# An antibody Fv against a nitrite reductase small subunit

The starting design is an antibody Fv that sits across strands and loops of the small subunit of Marinomonas nitrite reductase (NAD(P)H). Every structure and binding effect here, however plausible, is computed rather than measured.

Target: MTTRWTVLCEQADLIEGAGIAAMLDGQQLALFYVPESEQKVFAISNWDPIGKANVLSRGLLANLKDQWSVASPLYKQHYELLSGQCLEEEGVQIPTWSVKLETGKVLVACE

Starting design: VH: EVQLQQSGAELVRPGALVKLSCKASGFTLSGVFIHWVKQRPEQGLEWIGWINPKTGKTIYDPRFRGKASITADTSSNTAYLQLSSLTSEDAAVYYCATNASESIPGFGYWGQGTTLTVSA VL: DIQMTQSPSSLFASLGGKVTITCKASQDRGHYLAWFQHKPGKGPRLLIHYASDLAPGIPSRFSGSGSGRDYSFSISNLEPEDIATYYCLQNTSRRTFGGGTKLEIK

Predicted starting complex, target first:
Amino acid sequence: MTTRWTVLCEQADLIEGAGIAAMLDGQQLALFYVPESEQKVFAISNWDPIGKANVLSRGLLANLKDQWSVASPLYKQHYELLSGQCLEEEGVQIPTWSVKLETGKVLVACE
Amino acid sequence: EVQLQQSGAELVRPGALVKLSCKASGFTLSGVFIHWVKQRPEQGLEWIGWINPKTGKTIYDPRFRGKASITADTSSNTAYLQLSSLTSEDAAVYYCATNASESIPGFGYWGQGTTLTVSA
Amino acid sequence: DIQMTQSPSSLFASLGGKVTITCKASQDRGHYLAWFQHKPGKGPRLLIHYASDLAPGIPSRFSGSGSGRDYSFSISNLEPEDIATYYCLQNTSRRTFGGGTKLEIK
Repeated sequence: MTTRWTVLCEQADLIEGAGIAAMLDGQQLALFYVPESEQKVFAISNWDPIGKANVLSRGLLANLKDQWSVASPLYKQHYELLSGQCLEEEGVQIPTWSVKLETGKVLVACE
Repeated sequence: EVQLQQSGAELVRPGALVKLSCKASGFTLSGVFIHWVKQRPEQGLEWIGWINPKTGKTIYDPRFRGKASITADTSSNTAYLQLSSLTSEDAAVYYCATNASESIPGFGYWGQGTTLTVSA
Repeated sequence: DIQMTQSPSSLFASLGGKVTITCKASQDRGHYLAWFQHKPGKGPRLLIHYASDLAPGIPSRFSGSGSGRDYSFSISNLEPEDIATYYCLQNTSRRTFGGGTKLEIK
């Protein structure tokens, strides 16, 4: 089955070097725009399972060990943007979505 | 037309240093990432690293730190791979690659390859 | 560091047949996986990106599927031009190629 790409928002909605919140099928996502990375855009769950709030879009981006991550604004633990893995707590991993930029739009992979 | 033209074949002595080039045409280097890939017949493809020519930032596979140095000159639209302290393990074909389009992530365009031979 | 385990390392198949090659990632890579064809004397050729999307100009007899950690690549209606070595690549941050699959056609 070929991957189905769904338009999530416009590229113009993104904020360079920061996160915004978005909705996909009732789920709240955090989108990050990192123009200096080759991937450019990343999508993770906005839910911080340690902080128990939808806050990760407000977190600070960091490049740690050549991987982009976001620090939760509540307790400052880091989640890798591609894997969702928490760097400080083994066994904590948040959902991620594959995303791309195409023709001024942010597309998300849906199964 | 997007093209990556690589420098010609090299024959070098053990212990020497070589600098391979990858010239872009049809696009500017400042808008892309340039990757370098090593290919030995029985070892397959190995990713060496990339450069962001706009910022000069590089990332290398740990196996190539101390061996490879990637640079770029945006005024000549050319990326370079320098290999030092050459041994027989370095004899390979070396490729540069990029995505000149936002819709094709990395490796959509490849140079023709440069064959490096290290004399015995 | 991400490991990519590609299998099989070599294949022998008949014209008009179908082959399937697999790659397994040591960590979840989502849809960030590409497949390449490499022939001696030429640069590699991108066939599939985003795990399942055909690159421009690639015939539909090439296909890819999978997400997460397990990926498959298939060629149907094999032609003599398909004699090549095929590689998967996890296409994130630091790139990792699979070990390659050499395809021979009788």

Numbering runs sequentially along each chain, not by an antibody scheme. Light-chain CDR-L1 lies against target Ser98, and CDR-L2 meets the target's N-terminal stretch and Lys100. CDR-L3 and the heavy chain reach target Glu38 and Asp66. Each round is compared with the parent sequence, the best design so far.

## Light-chain CDR-L1 and CDR-L2

Round 1. Would phenylalanine in place of light-chain Tyr32 be an affinity-maturing change?

Prediction: No, it erodes affinity severely. Tyr32 rests against target Leu82 and Ser98 and hydrogen-bonds to the backbone of target Val99. Phenylalanine keeps the ring but lacks the hydroxyl, and the variant cannot be placed reliably, suggesting that this bond anchors the loop.

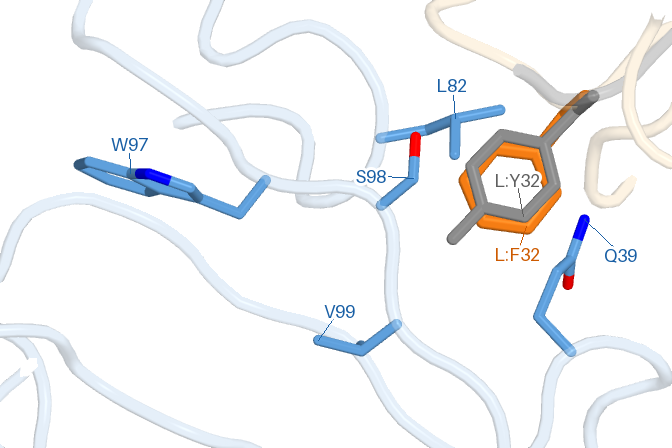
Phenylalanine (orange) in place of light-chain Tyr32 (gray), with target Leu82, Ser98 and Val99 (blue). These views use one predicted model apiece and draw its polar contacts as dashes; the text counts only contacts that most of the models share.

Round 2. How does glycine in place of light-chain Ser52 alter the interaction with the target?

Prediction: The interaction is enhanced, and Gly52 joins the parent sequence. Serine lies against target Thr2 and hydrogen-bonds to Thr3. Glycine only grazes Thr2, while light-chain His31 gains a hydrogen bond to Thr3. Removing the side chain may let the target's N-terminal stretch settle more comfortably.

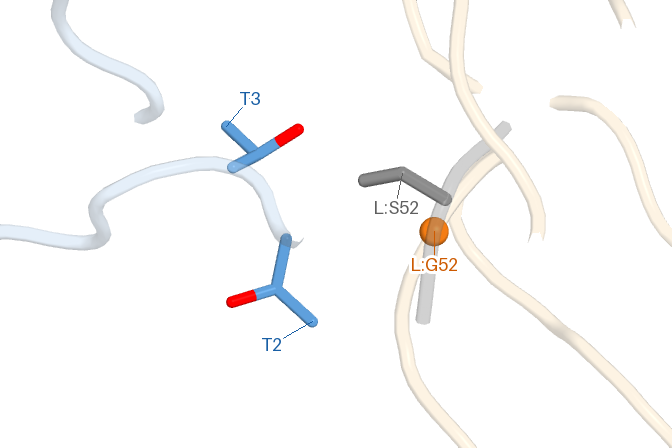
Glycine in place of light-chain Ser52, beside target Thr2 and Thr3.

Round 3. Does phenylalanine in place of light-chain His31 make the binder stickier?

Prediction: Yes, stickier, and Phe31 is carried forward. Histidine's side-chain hydrogen bonds to target Thr3 and Ser98 go, but the backbone bond to Ser98 stays, and packing extends from target Thr3, Ser98 and Ala109 to Cys110 and Glu111. Light-chain Tyr50, Gly52 and Asp53 each gain a hydrogen bond to Thr3. The larger, nonpolar ring apparently fits this surface better and helps seat CDR-L2.

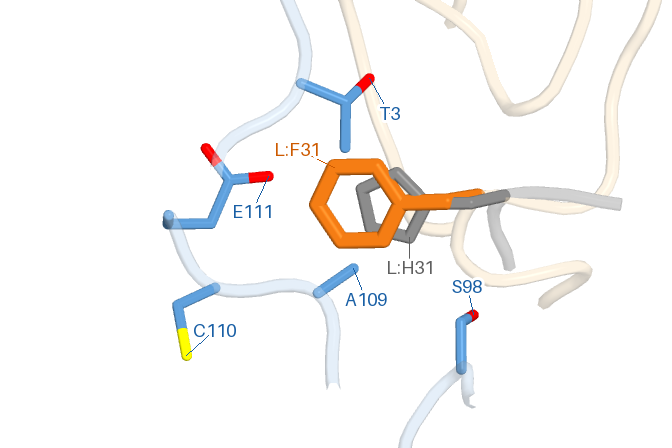
Phenylalanine in place of light-chain His31, with target Thr3, Ser98, Ala109, Cys110 and Glu111.

## The CDR3 loops

Round 4. Is arginine in place of heavy-chain Gly106, with proline in place of light-chain Arg94, a gain, a loss or neutral for binding?

Prediction: A loss. Gly106 only brushes target Glu38, whereas arginine hydrogen-bonds to target Gln39. Proline, however, gives up Arg94's salt bridge to target Asp66 and makes no lasting contact. The lost charge pair may outweigh the new bond, though neither change is tested alone.

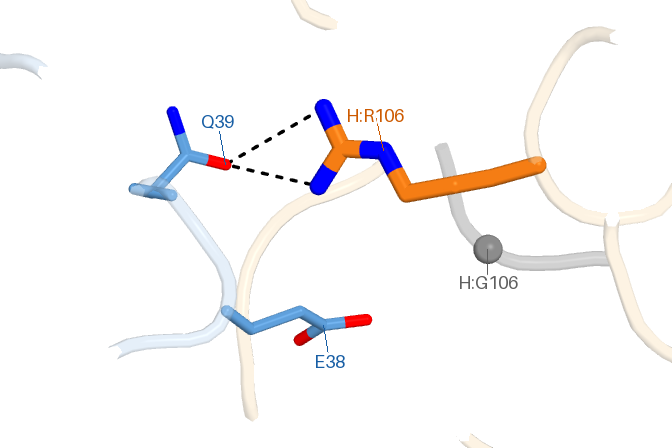
Arginine in place of heavy-chain Gly106, near target Glu38 and Gln39.

## Around target Ser98 and Thr3

Round 5. Does leucine in place of light-chain Gly30 give a better or a worse binder?

Prediction: A much worse binder. Both residues merely skim target Ser98, so direct contacts do not explain it. Nearby, light-chain Phe31 leaves target Thr3 and Ala109 for Gln39 and Leu82, and light-chain Tyr32 loses its packing against Ser98. Glycine may permit a loop shape that leucine disfavors.

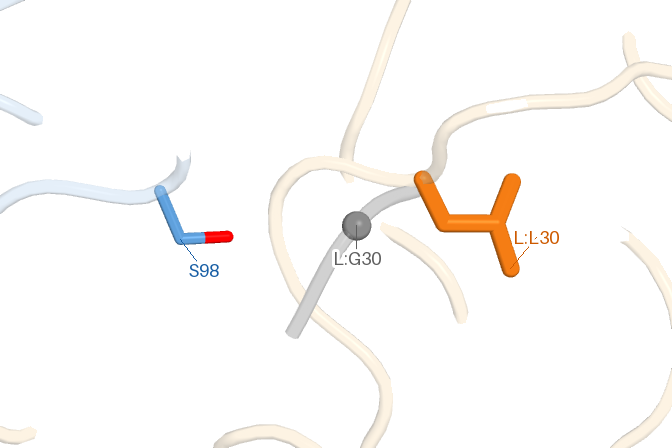
Leucine in place of light-chain Gly30, beside target Ser98.

Round 6. Would glutamine in place of light-chain Phe31 mature affinity?

Prediction: No, it erodes affinity sharply. Glutamine hydrogen-bonds to target Thr3 and touches Trp5 and Ser98, but loses the ring's contacts with target Ala109, Cys110 and Glu111. The three CDR-L2 bonds to Thr3 also vanish. A flexible polar side chain seems a poor substitute for a broad ring.

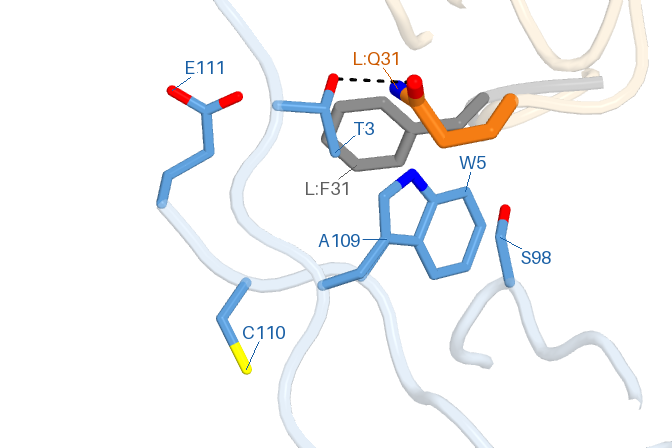
Glutamine in place of light-chain Phe31, with target Thr3, Trp5, Ser98 and Ala109.

Round 7. What does serine in place of light-chain Tyr32 do to the interaction?

Prediction: The interaction is greatly diminished. In the parent sequence, tyrosine presses against target Gln39 and Ser98 and hydrogen-bonds to Gln39 and the Val99 backbone. No trustworthy bound arrangement emerges with serine, which has a hydroxyl but probably lacks the necessary reach and bulk.

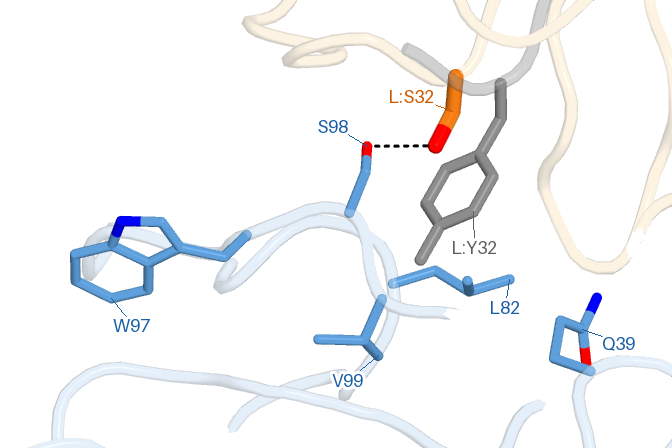
Serine in place of light-chain Tyr32, with target Gln39, Ser98 and Val99.

Round 8. Is the binder stickier with leucine in place of light-chain Gly52?

Prediction: No, far less sticky. Glycine's backbone hydrogen-bonds to target Thr3, while the leucine variant has no dependable placement. With glycine also preferred to serine, the likely reason is that a side chain crowds this close approach.

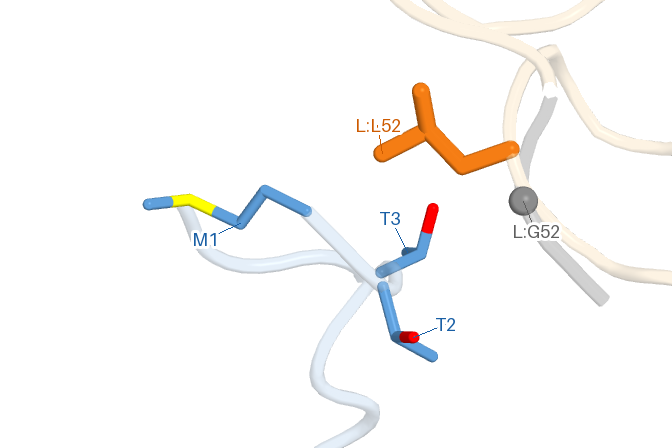
Leucine in place of light-chain Gly52, near target Met1, Thr2 and Thr3.

## Heavy-chain CDR-H2 and CDR-H3 with the light-chain loops

Round 9. Does asparagine in place of heavy-chain Lys57, with arginine in place of heavy-chain Pro105, count as gain, loss or neutral?

Prediction: A gain, and both enter the parent sequence. Lys57 scarcely meets target Asn63 and Asp66, whereas asparagine nestles against target Lys65 and Asp66 and hydrogen-bonds to the latter. Heavy-chain Phe33, Trp50 and Asn52 also engage Asp66 as heavy-chain Ile59 lets go. Where Pro105 has no stable contact, arginine touches and hydrogen-bonds to target Gln39. Both new side chains offer donors to polar partners, so either or both could be responsible.

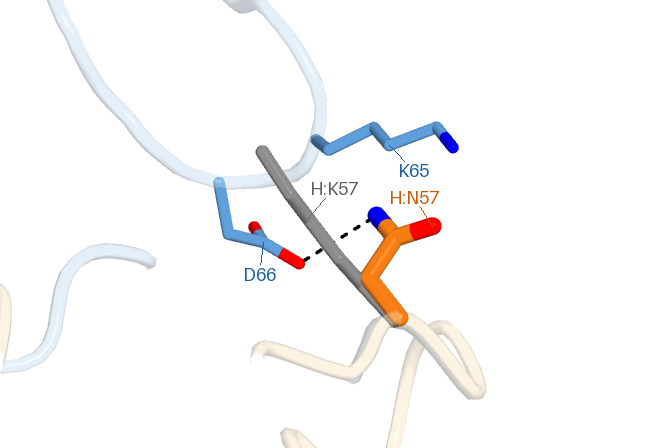
Asparagine in place of heavy-chain Lys57, near target Lys65 and Asp66, with the old binder laid onto the new pose.

Round 10. Is the binder better or worse with histidine in place of light-chain Phe31 and serine in place of light-chain Gly52?

Prediction: Much worse. Phe31's packing and Gly52's bond to target Thr3 disappear, and neither restored residue holds a contact. The binder shifts, and heavy-chain Phe33, Trp50 and Asn52 lose contacts with target Asp66. The light-chain fit thus seems to support the heavy-chain grip.

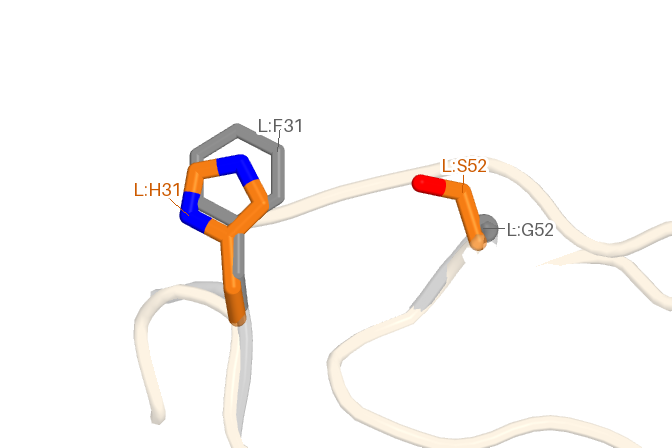
Histidine and serine in place of light-chain Phe31 and Gly52, with the old binder laid onto the new pose.

Round 11. Would aspartate in place of heavy-chain Thr55, with valine in place of light-chain Ala51, mature affinity?

Prediction: No, the pair erodes affinity. Thr55 hydrogen-bonds to target Asp66, but aspartate keeps no contact. Heavy-chain Asn52 also loses Asp66, and heavy-chain Asn57 loses target Lys65. Valine, like alanine, hardly reaches target Thr3. Repulsion between the two aspartates is a plausible cause, although valine's share is unknown.

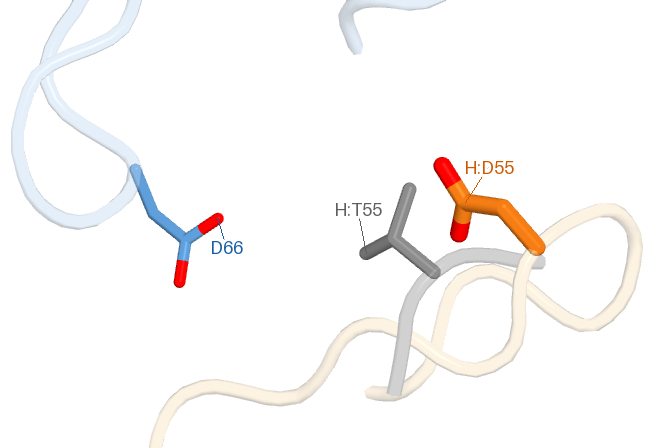
Aspartate in place of heavy-chain Thr55, beside target Asp66.

## Along the target strand from Ser98 to Glu102

Round 12. How does asparagine in place of light-chain Tyr32 affect the interaction?

Prediction: The interaction is strongly diminished. Asparagine hydrogen-bonds to target Ser98 but replaces neither tyrosine's packing nor its bonds to target Gln39 and Val99. Heavy-chain Arg105 loses its bond to Gln39, and light-chain Phe31 its backbone bond to Ser98. Polarity alone appears insufficient.

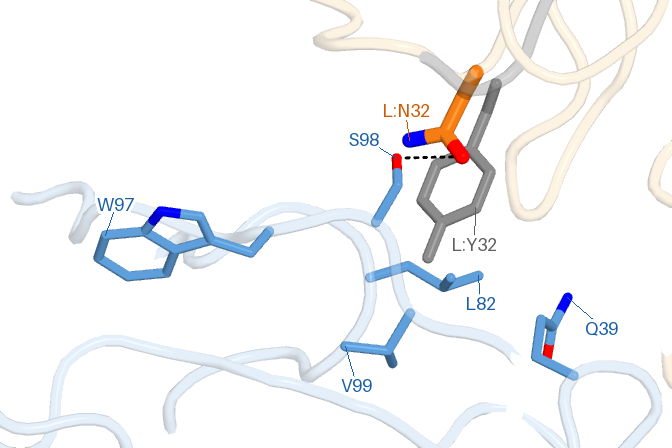
Asparagine in place of light-chain Tyr32, with target Gln39, Leu82, Ser98 and Val99.

Round 13. Does isoleucine in place of light-chain Phe31 make the binder stickier?

Prediction: No, much less sticky. Of the ring's partners, isoleucine retains only target Ser98. Light-chain Tyr32 and Gly52 lose their bonds to target Val99 and Thr3, respectively. Since isoleucine is also hydrophobic, the ring's flat shape and reach probably matter.

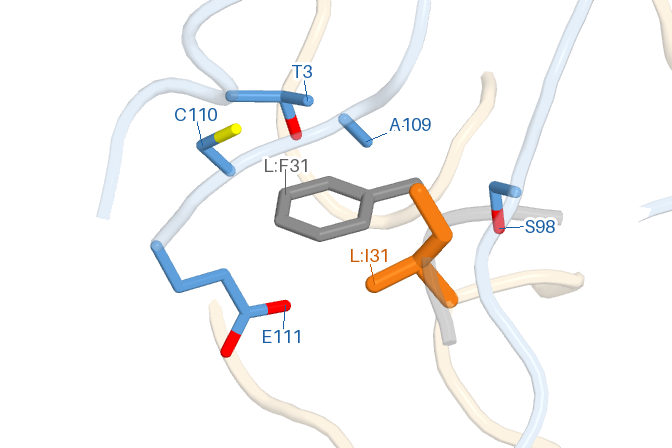
Isoleucine in place of light-chain Phe31, with target Thr3, Ser98 and Ala109.

Round 14. Is threonine in place of heavy-chain Ser103 a gain, a loss or neutral?

Prediction: Neutral, so the parent sequence keeps serine. Both residues lean on target Glu102, and the extra methyl group seems to make little difference.

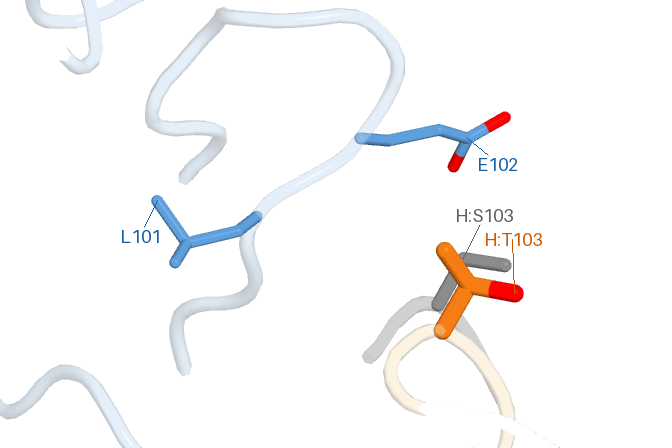
Threonine in place of heavy-chain Ser103, near target Leu101 and Glu102.

Round 15. Do tryptophan in place of light-chain Phe31 and isoleucine in place of light-chain Tyr32 make a better or a worse binder?

Prediction: A far worse binder. Tryptophan holds none of Phe31's contacts, and isoleucine trades tyrosine's packing and hydrogen bonds for a faint touch on target Ser98. Light-chain Gly52 and Asp53 lose their bonds to target Thr3. Losing tyrosine could suffice to explain this, so tryptophan's role is unclear.

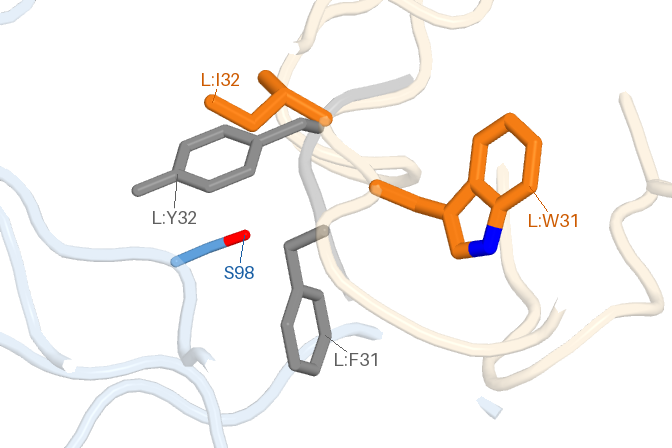
Tryptophan and isoleucine in place of light-chain Phe31 and Tyr32, near target Ser98, with the old binder laid onto the new pose.

Round 16. How do tryptophan in place of light-chain Phe31 and tyrosine in place of light-chain Asp53 alter the interaction?

Prediction: The interaction is greatly diminished, and no convincing complex emerges. Besides replacing the ring that lies across target Ser98 and Ala109, the pair removes a carboxylate that forms a salt bridge with target Lys100 and hydrogen-bonds to Trp5 and the Thr3 backbone. Added bulk, lost charge or both may be responsible.

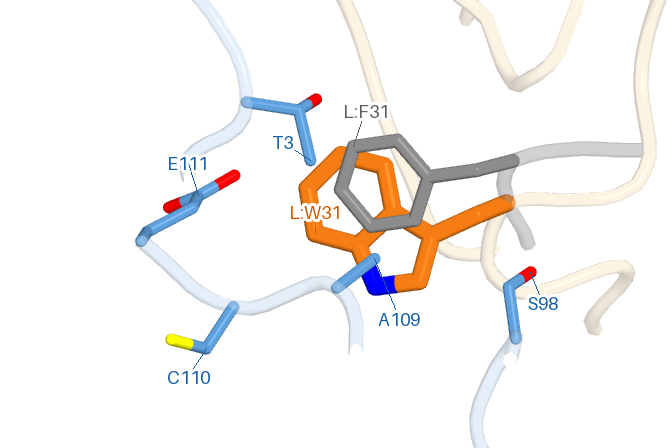
Tryptophan in place of light-chain Phe31, with target Thr3, Ser98, Ala109 and Glu111.

## The whole interface

The best design comes from round 9 and carries light-chain Phe31 and Gly52 with heavy-chain Asn57 and Arg105. It is predicted to bind far better than the starting design, through a confidently modelled interface.

Final design: VH: EVQLQQSGAELVRPGALVKLSCKASGFTLSGVFIHWVKQRPEQGLEWIGWINPKTGNTIYDPRFRGKASITADTSSNTAYLQLSSLTSEDAAVYYCATNASESIRGFGYWGQGTTLTVSA VL: DIQMTQSPSSLFASLGGKVTITCKASQDRGFYLAWFQHKPGKGPRLLIHYAGDLAPGIPSRFSGSGSGRDYSFSISNLEPEDIATYYCLQNTSRRTFGGGTKLEIK

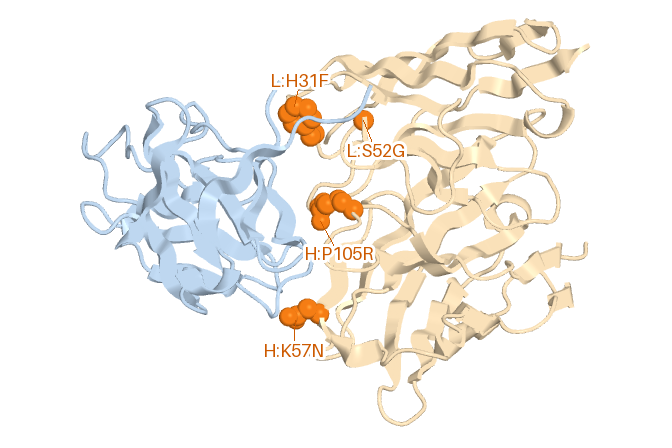
The final complex, with the target pale blue, the binder pale orange and side chains that differ from the start as orange spheres.

## What this target wants from a binder

The predictions favor two adjacent light-chain aromatics: Phe31, spreading from target Thr3 and Ser98 to the C-terminus, and Tyr32, whose ring carries a hydroxyl to the target's Val99 backbone. They favor glycine at light-chain positions 30 and 52, probably for loop shape and close approach.

Polar partners complete the modelled interface. Light-chain Asp53 pairs with target Lys100, while light-chain Arg95 and heavy-chain His35 hold target Glu38. Neutral donors at heavy-chain Asn52, Thr55 and Asn57 surround target Asp66, and heavy-chain Arg105 reaches target Gln39, though none of these is tested alone. Heavy-chain position 103 accepts serine or threonine.

The predictions argue against replacing light-chain Tyr32, putting polar or branched residues at light-chain position 31, or adding bulk at either glycine. More tentatively, from paired changes, they disfavor tryptophan at light-chain position 31, an acid facing target Asp66, and the loss of light-chain Asp53 or Arg94.